Q: What is the target?

A: A PemK/MazF family toxin from a type II toxin-antitoxin system of an unclassified Sphingomonas, possibly just one domain of it.

Q: Here is the target sequence: MPLPYHPKPGTIVFCDYSTGFRPPEMIKRRLAVTISPKLKRRNDLVTVVPLSTTAPVPTESWHVEMPEDIPEPWGPGPRWAKCDMVATVGYARLNLPHSKHPVTGARRYHQIEIDPAQVDRLRRAVAAAIGLVIEA

And the starting design, an 89-residue helical minibinder: NLAEDAREIGEILRRQSEILRGWSTREAVDMLEIMVEHADYQVEDYPSPEARRLYREILERDLRAARERLAELEASGAAAAEEAAEEQQ

The predicted pose of the binder on its target:
Amino acid sequence: MPLPYHPKPGTIVFCDYSTGFRPPEMIKRRLAVTISPKLKRRNDLVTVVPLSTTAPVPTESWHVEMPEDIPEPWGPGPRWAKCDMVATVGYARLNLPHSKHPVTGARRYHQIEIDPAQVDRLRRAVAAAIGLVIEA
Amino acid sequence: NLAEDAREIGEILRRQSEILRGWSTREAVDMLEIMVEHADYQVEDYPSPEARRLYREILERDLRAARERLAELEASGAAAAEEAAEEQQ
Repeated sequence: MPLPYHPKPGTIVFCDYSTGFRPPEMIKRRLAVTISPKLKRRNDLVTVVPLSTTAPVPTESWHVEMPEDIPEPWGPGPRWAKCDMVATVGYARLNLPHSKHPVTGARRYHQIEIDPAQVDRLRRAVAAAIGLVIEA
Repeated sequence: NLAEDAREIGEILRRQSEILRGWSTREAVDMLEIMVEHADYQVEDYPSPEARRLYREILERDLRAARERLAELEASGAAAAEEAAEEQQ
């Protein structure tokens, strides 16, 4: 089901890469982070970077380790944003993370935003991946 | 400016409503609560403050209506059946 609204930058989403992407592109359903602002007159598109549980070796300037204290729907443990795998996708690929209430069985959607400073880190890592040098 | 903004905002609301019609009432309520919380962001780039306010007000109205429908379904025992049917899709 398409995401029904434009997410703020830094929103954790599930992104379905399983259709239309081909190896070595991302090809599985994965958690991702939105990084684009709302752009005027651009409908139903958002730019994301995927999250991986596999640590990059070696770590490059286009990799970002995410904070361990990311709340549900994923448990503890480090994740890395692979910002070189940045993609602009339609909302039809996206859903919010969700769980079921243990008593009522009702589906609960989790709107999770990472810190704005972390969004800036992801954007800088994308810039590094496309060869743009941003001086401090 | 107001008329143009209101027309575009009406199109956004119509599209969002179409998407949510495919959802169970409980899931639509949960998502509308999130959408209301983030309503100002959805329309921050529209210059008319009255059009931006209209977006939030219509979403809040839609949330209230969805909550009323959910309460009716829960009172009749139909909410669980609706959710089970959606999970099988």

Where is the site?

A: It spans the target's N-terminal loop, its basic loop around K38 to R42, and strand residues including R107, Y109 and Q111. All structures and binding effects here are computed predictions; none are measured.

Q: The first step makes four binder mutations: W23V, M35F, Y41Q and Q42N. What happens?

A: The old residues all contact the target's N-terminal loop, and Y41 and Q42 hydrogen-bond to the backbone of target K38 and H6, respectively. Computed binding goes down. The binder shifts, V23 loses contact and those bonds disappear, though F35 additionally reaches target M1. No single mutation can be blamed.

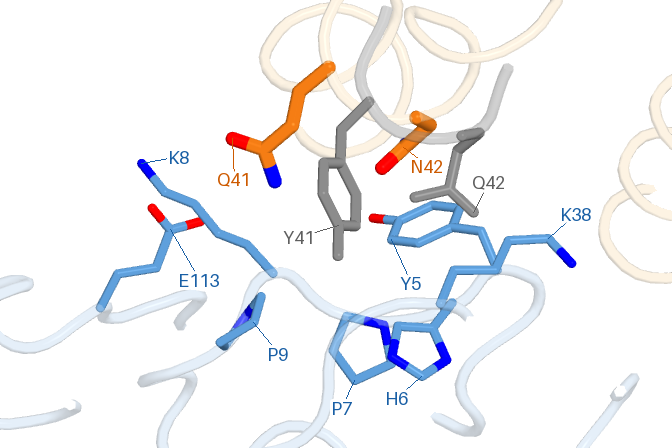
Y41Q and Q42N near target Y5, H6, K8 and K38, with old side chains gray, new ones orange and target residues blue. The close-ups each come from a single predicted structure, whose polar contacts are dashed; only those that persist from model to model count as bonds in the text.

Q: Back on the starting design, what about Q42M?

A: Q42, in helix 2, lies against target Y5 and H6 and hydrogen-bonds to the H6 backbone. The mutant is predicted to bind more weakly. Its placement is uncertain, so the missing amide is only a possible cause.

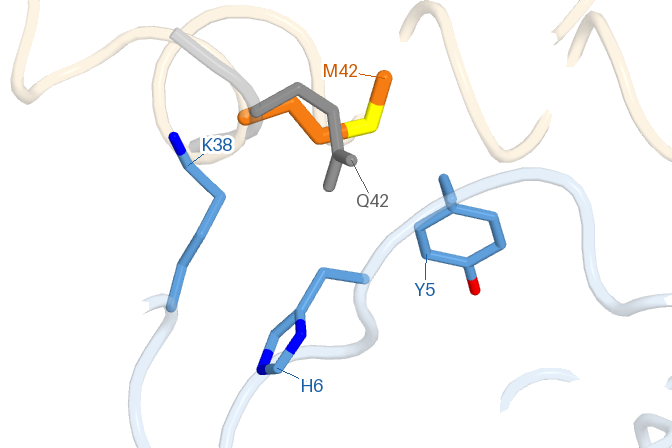
Q42M with target Y5, H6 and K38.

Q: And G22D, in helix 1?

A: G22 only grazes target M1. Computed binding is essentially unchanged. Aspartate also just brushes M1, suggesting a peripheral position.

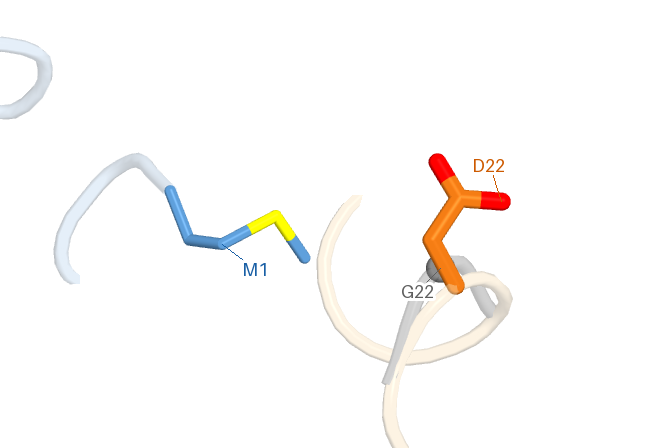
G22D with target M1.

Q: What does D45E do?

A: D45, in a binder loop, forms a salt bridge with target K38 and touches K40. Computed binding holds steady. The longer glutamate keeps the bridge without the K40 contact, so the acid's length seems unimportant.

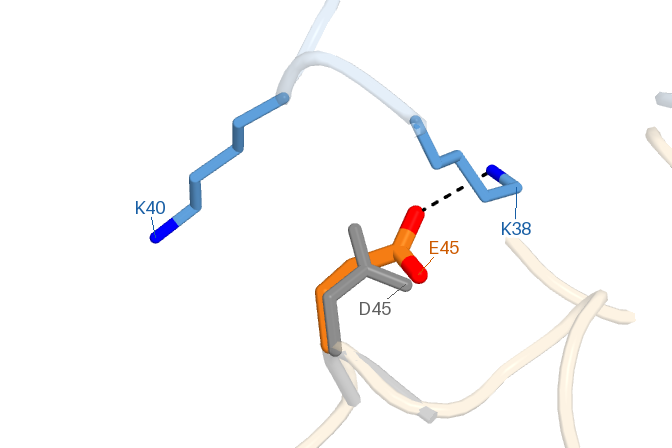
D45E with target K38 and K40.

Q: How does Q42R fare?

A: It replaces the glutamine bonded to the backbone of target H6. This design is predicted to bind more weakly. Its position cannot be modelled reliably, though a positive charge near target K38 may be unwelcome.

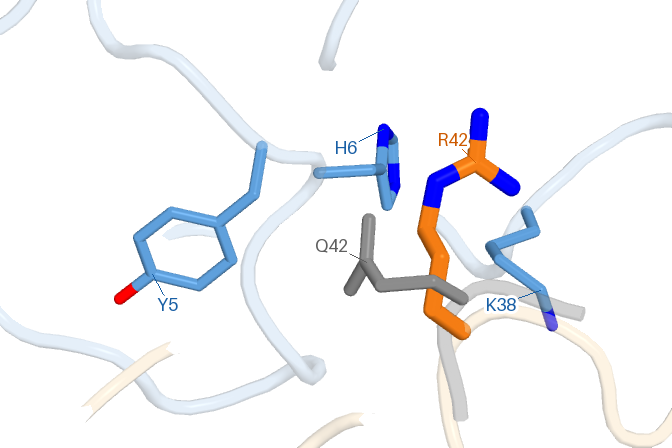
Q42R with target Y5, H6 and K38.

Q: What about E8D, R15K, R26A and E27L together?

A: E8, R15 and E27 form salt bridges with target R41, D44 and R107, respectively, while R26 touches A106. Computed binding stays about level. Positions 8, 15 and 26 lose their contacts, and L27 rests against target R107 and Y109. Either the bridges add little here or opposing effects cancel.

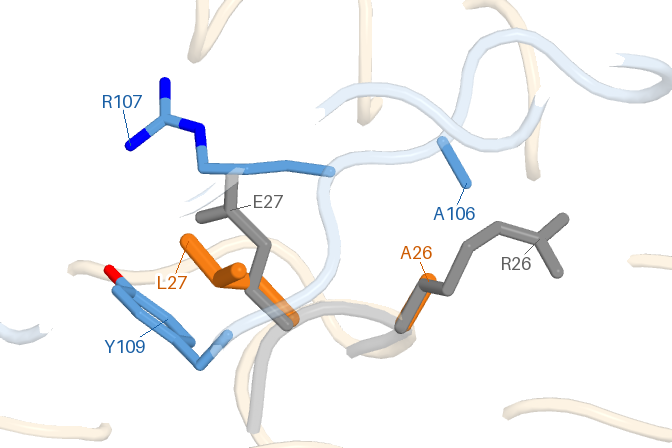
E27L and R26A with target A106, R107 and Y109.

Q: And E27R by itself?

A: Besides its bridge to target R107, E27 in helix 2 touches Y109. The mutant is predicted to bind more tightly and becomes the current lead. Arginine keeps both neighbors, reaches target M1 and hydrogen-bonds to Y109, while binder E37 gains a bond to target Q111. These gains may outweigh having two positive charges close together.

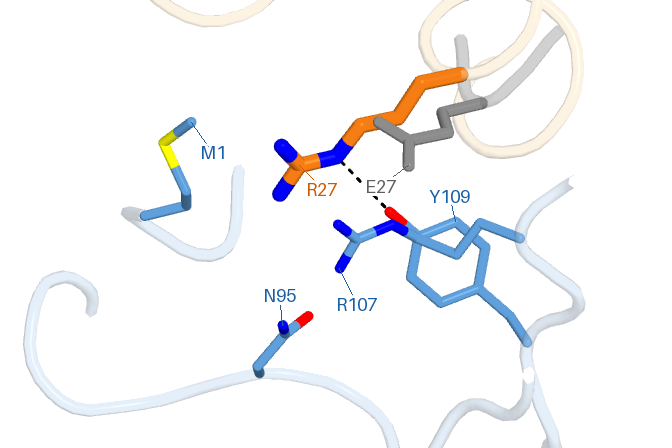
E27R with target M1, R107 and Y109.

Q: What does Q16I do to that lead?

A: Q16, in helix 1, hydrogen-bonds to the backbone of target P4. Computed binding goes down. Isoleucine only skims P4 and cannot make that bond, a likely cause. Several contacts with target Q111 also vanish.

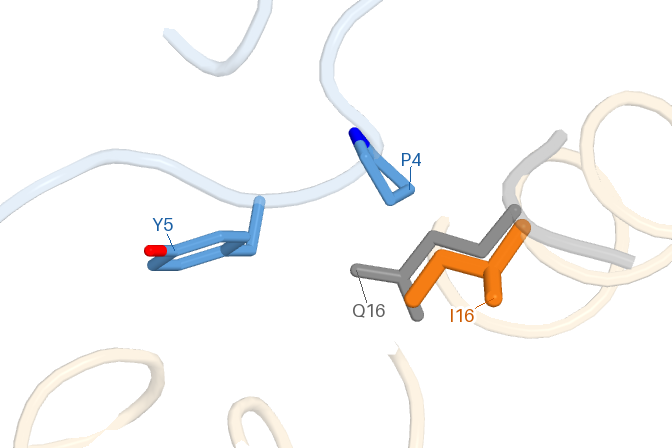
Q16I with target P4 and Y5.

Q: What about D45N?

A: It neutralizes the aspartate paired with target K38. Computed binding goes up, making this the current lead, with R27 and N45. Asparagine hydrogen-bonds to the K38 backbone, and binder Y46 now meets target K40. An amide can donate a hydrogen bond, which may suit this loop better than either acid.

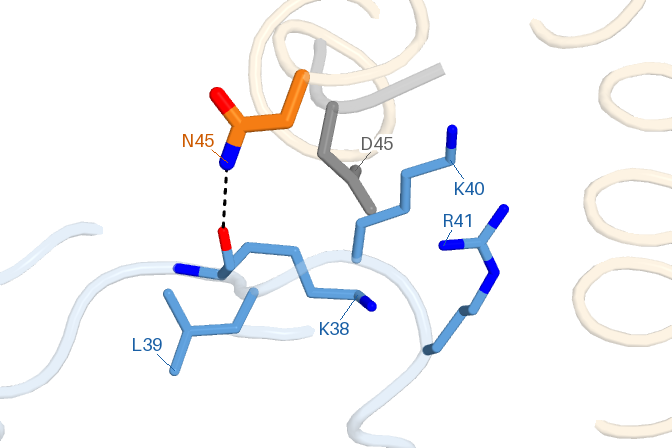
D45N with target K38, K40 and R41.

Q: How about R26V, E37D, Q42D and N45D?

A: R26 touches target A106, while E37, Q42 and N45 hydrogen-bond to target Q111, H6 and K38, respectively. The combination is predicted to bind much more weakly. V26 keeps its contact and D45 restores the salt bridge, but all three hydrogen bonds go. Their combined loss may explain the drop.

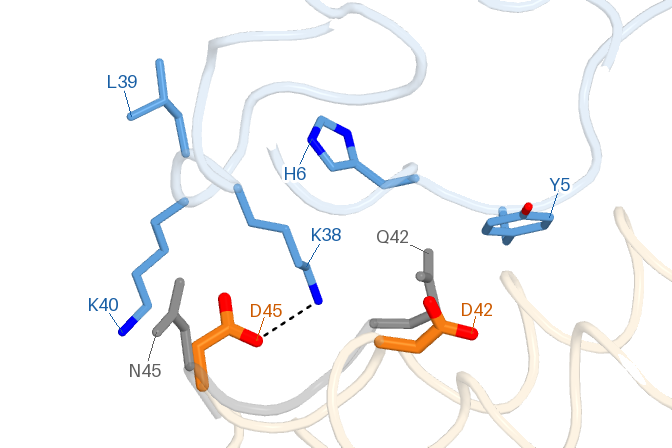
Q42D and N45D with target Y5, H6 and K38.

Q: And E8T?

A: E8, in helix 1, lies along target R41 and forms a salt bridge with it. Computed binding goes down sharply. Threonine makes only glancing contact with target N43. Since the earlier combination containing E8D lost the bridge without a net cost, negative charge near this basic loop may matter more than one particular pairing.

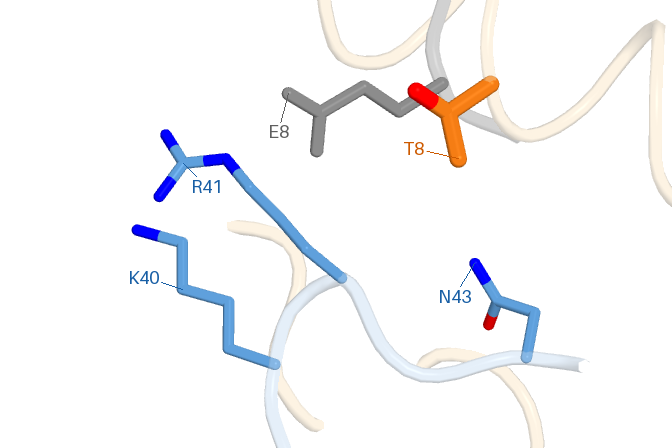
E8T with target K40, R41 and N43.

Q: What comes of Q42Y?

A: Q42 still touches target Y5 and bonds to H6. With tyrosine, the design is predicted to bind more weakly. The ring contacts both residues, but the hydrogen bond goes, as do some contacts with target Q111. Its bulk may disturb how helix 2 sits.

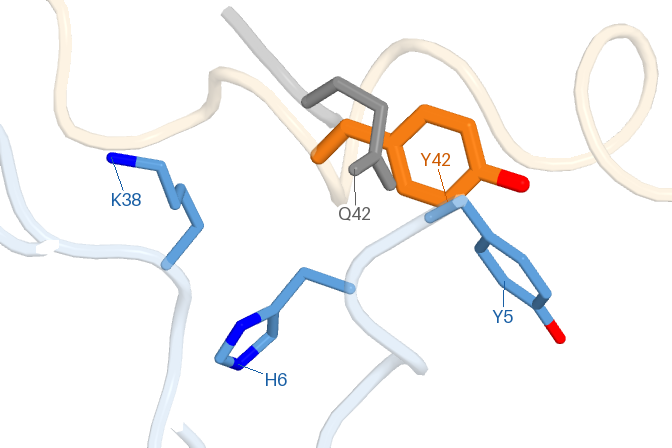
Q42Y with target Y5, H6 and K38.

Q: What about R27M?

A: In the current lead, R27 rests against target R107. Computed binding goes down by a large margin. Methionine touches target M1 and R107, so the contacts offer little explanation. Arginine's polar tip may matter, although leucine was tolerated in an earlier combination.

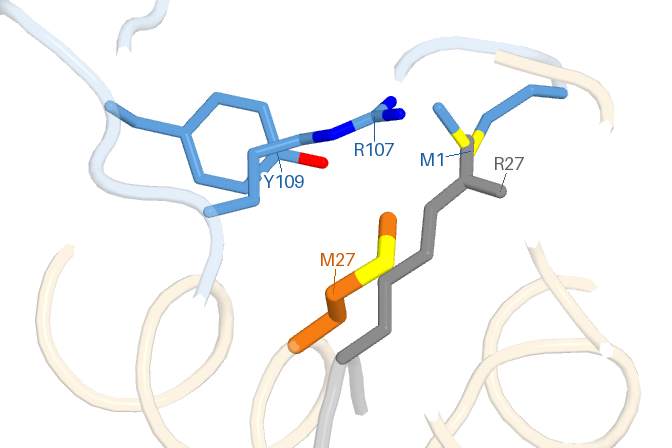
R27M with target M1, R107 and Y109.

Q: And I19V, I34W, N45D and E87Q together?

A: I19 touches target P2 and P4, and I34 nestles among target Y5, L96, Y109 and Q111. N45 bonds to target K38, and E87 pairs with K100. The result is predicted to bind far more weakly. V19 keeps its contacts, D45 pairs with K38 and Q87 moves to R107. W34 loses L96 and Y109, so it may be too bulky, but its effect is not isolated.

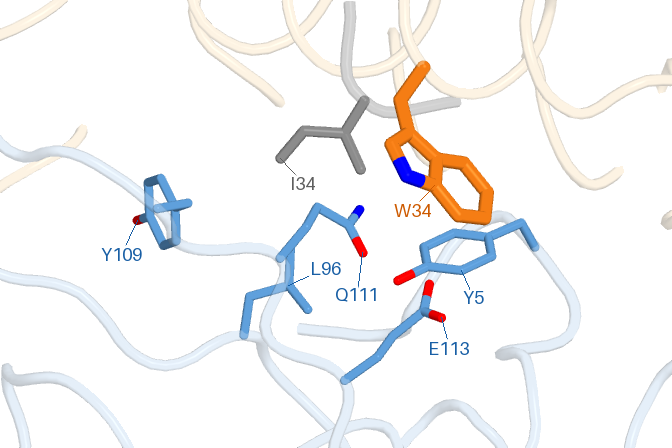
I34W with target Y5, L96, Y109 and Q111.

Q: What does Q42L do?

A: It removes the amide bonded to target H6, beside Y5. Computed binding goes down steeply. Leucine touches only Y5, so losing H6 altogether is a plausible cause.

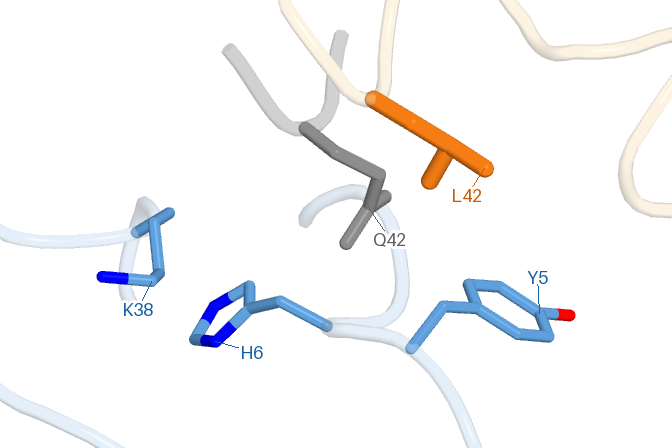
Q42L with target Y5, H6 and K38.

Q: And E37S?

A: E37, in helix 2, hydrogen-bonds to target Q111. The mutant is predicted to bind much more weakly. Serine makes no lasting contact and is probably too short to reach.

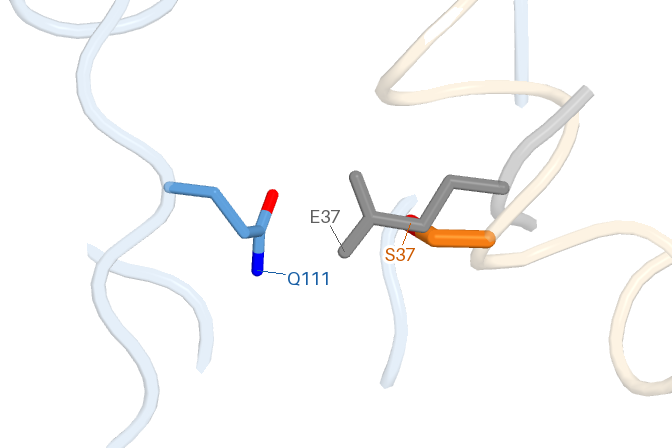
E37S with target Q111.

Q: What about L2A, D30A, Y41H and Q42M?

A: L2 sits clear of the target, and D30 touches target Y109. Y41 contacts target K8, P9 and K38, and Q42 bonds to H6. Computed binding goes up, and all four mutations join the current lead. A2 stays clear, A30 keeps Y109, H41 keeps only K8, and M42 lies against H6 and K38. Binder E4 and E8 gain salt bridges to target K40 and K38, possibly offsetting lost bonds. Q42M alone lowered computed binding in the starting design, so context seems to matter, and no single mutation earns the credit.

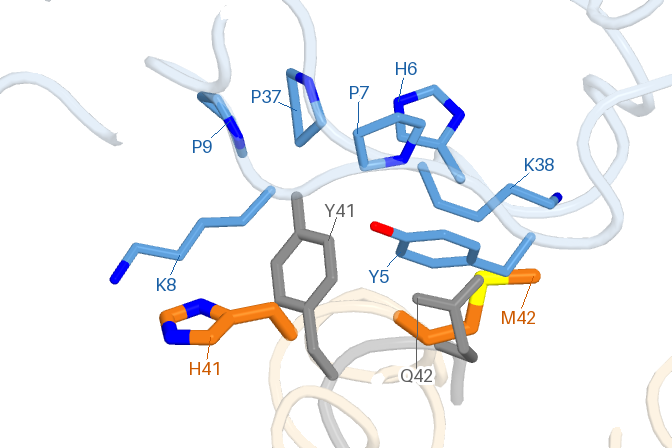
Y41H and Q42M with target H6, K8, P9 and K38.

Q: How does Q16L fare?

A: Q16 still bonds to the backbone of target P4. Computed binding goes down greatly. Leucine touches P4, but the bond is gone and binder L20 loses its P4 contact. Together with Q16I, this suggests that hydrophobic contact cannot replace the hydrogen bond.

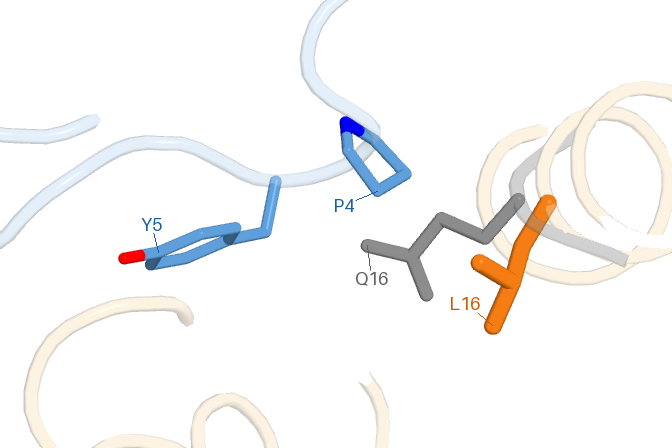
Q16L with target P4 and Y5.

Q: Which design is best overall?

A: The one carrying L2A, E27R, D30A, Y41H, Q42M and D45N, which is predicted to bind far more tightly than the start.

Its sequence is: NAAEDAREIGEILRRQSEILRGWSTRRAVAMLEIMVEHADHMVENYPSPEARRLYREILERDLRAARERLAELEASGAAAAEEAAEEQQ

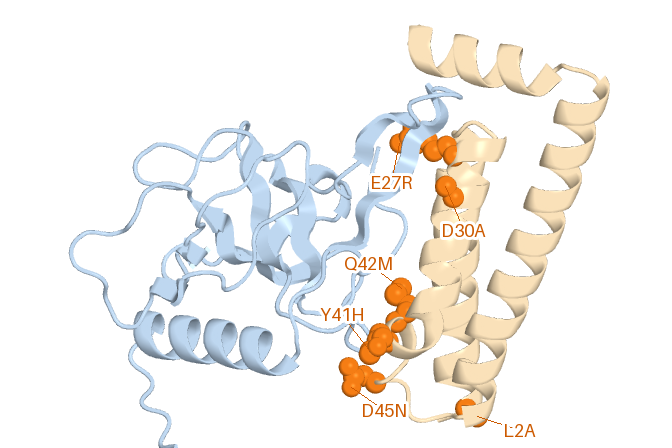
The final complex, with the target pale blue, the binder pale orange and side chains that differ from the start as orange spheres.

Q: What does this target want from a binder?

A: The predictions favor a hydrophobic center, with binder I19, L20, W23, M31, I34 and M35 covering target P4, Y5, L96 and Y109, though none is tested singly. Around it, they favor glutamine at binder position 16 for the target P4 backbone, glutamate at 37 for Q111, asparagine at 45 for the K38 backbone, and arginine at 27 beside R107 and Y109. Acidic residues in helix 1, especially E8, suit the target's basic loop.

They disfavor hydrophobic replacements at 16, threonine at 8, serine at 37 and methionine at 27. Position 42 is sensitive: every lone replacement of glutamine lowers computed binding, and methionine is favored only alongside other mutations.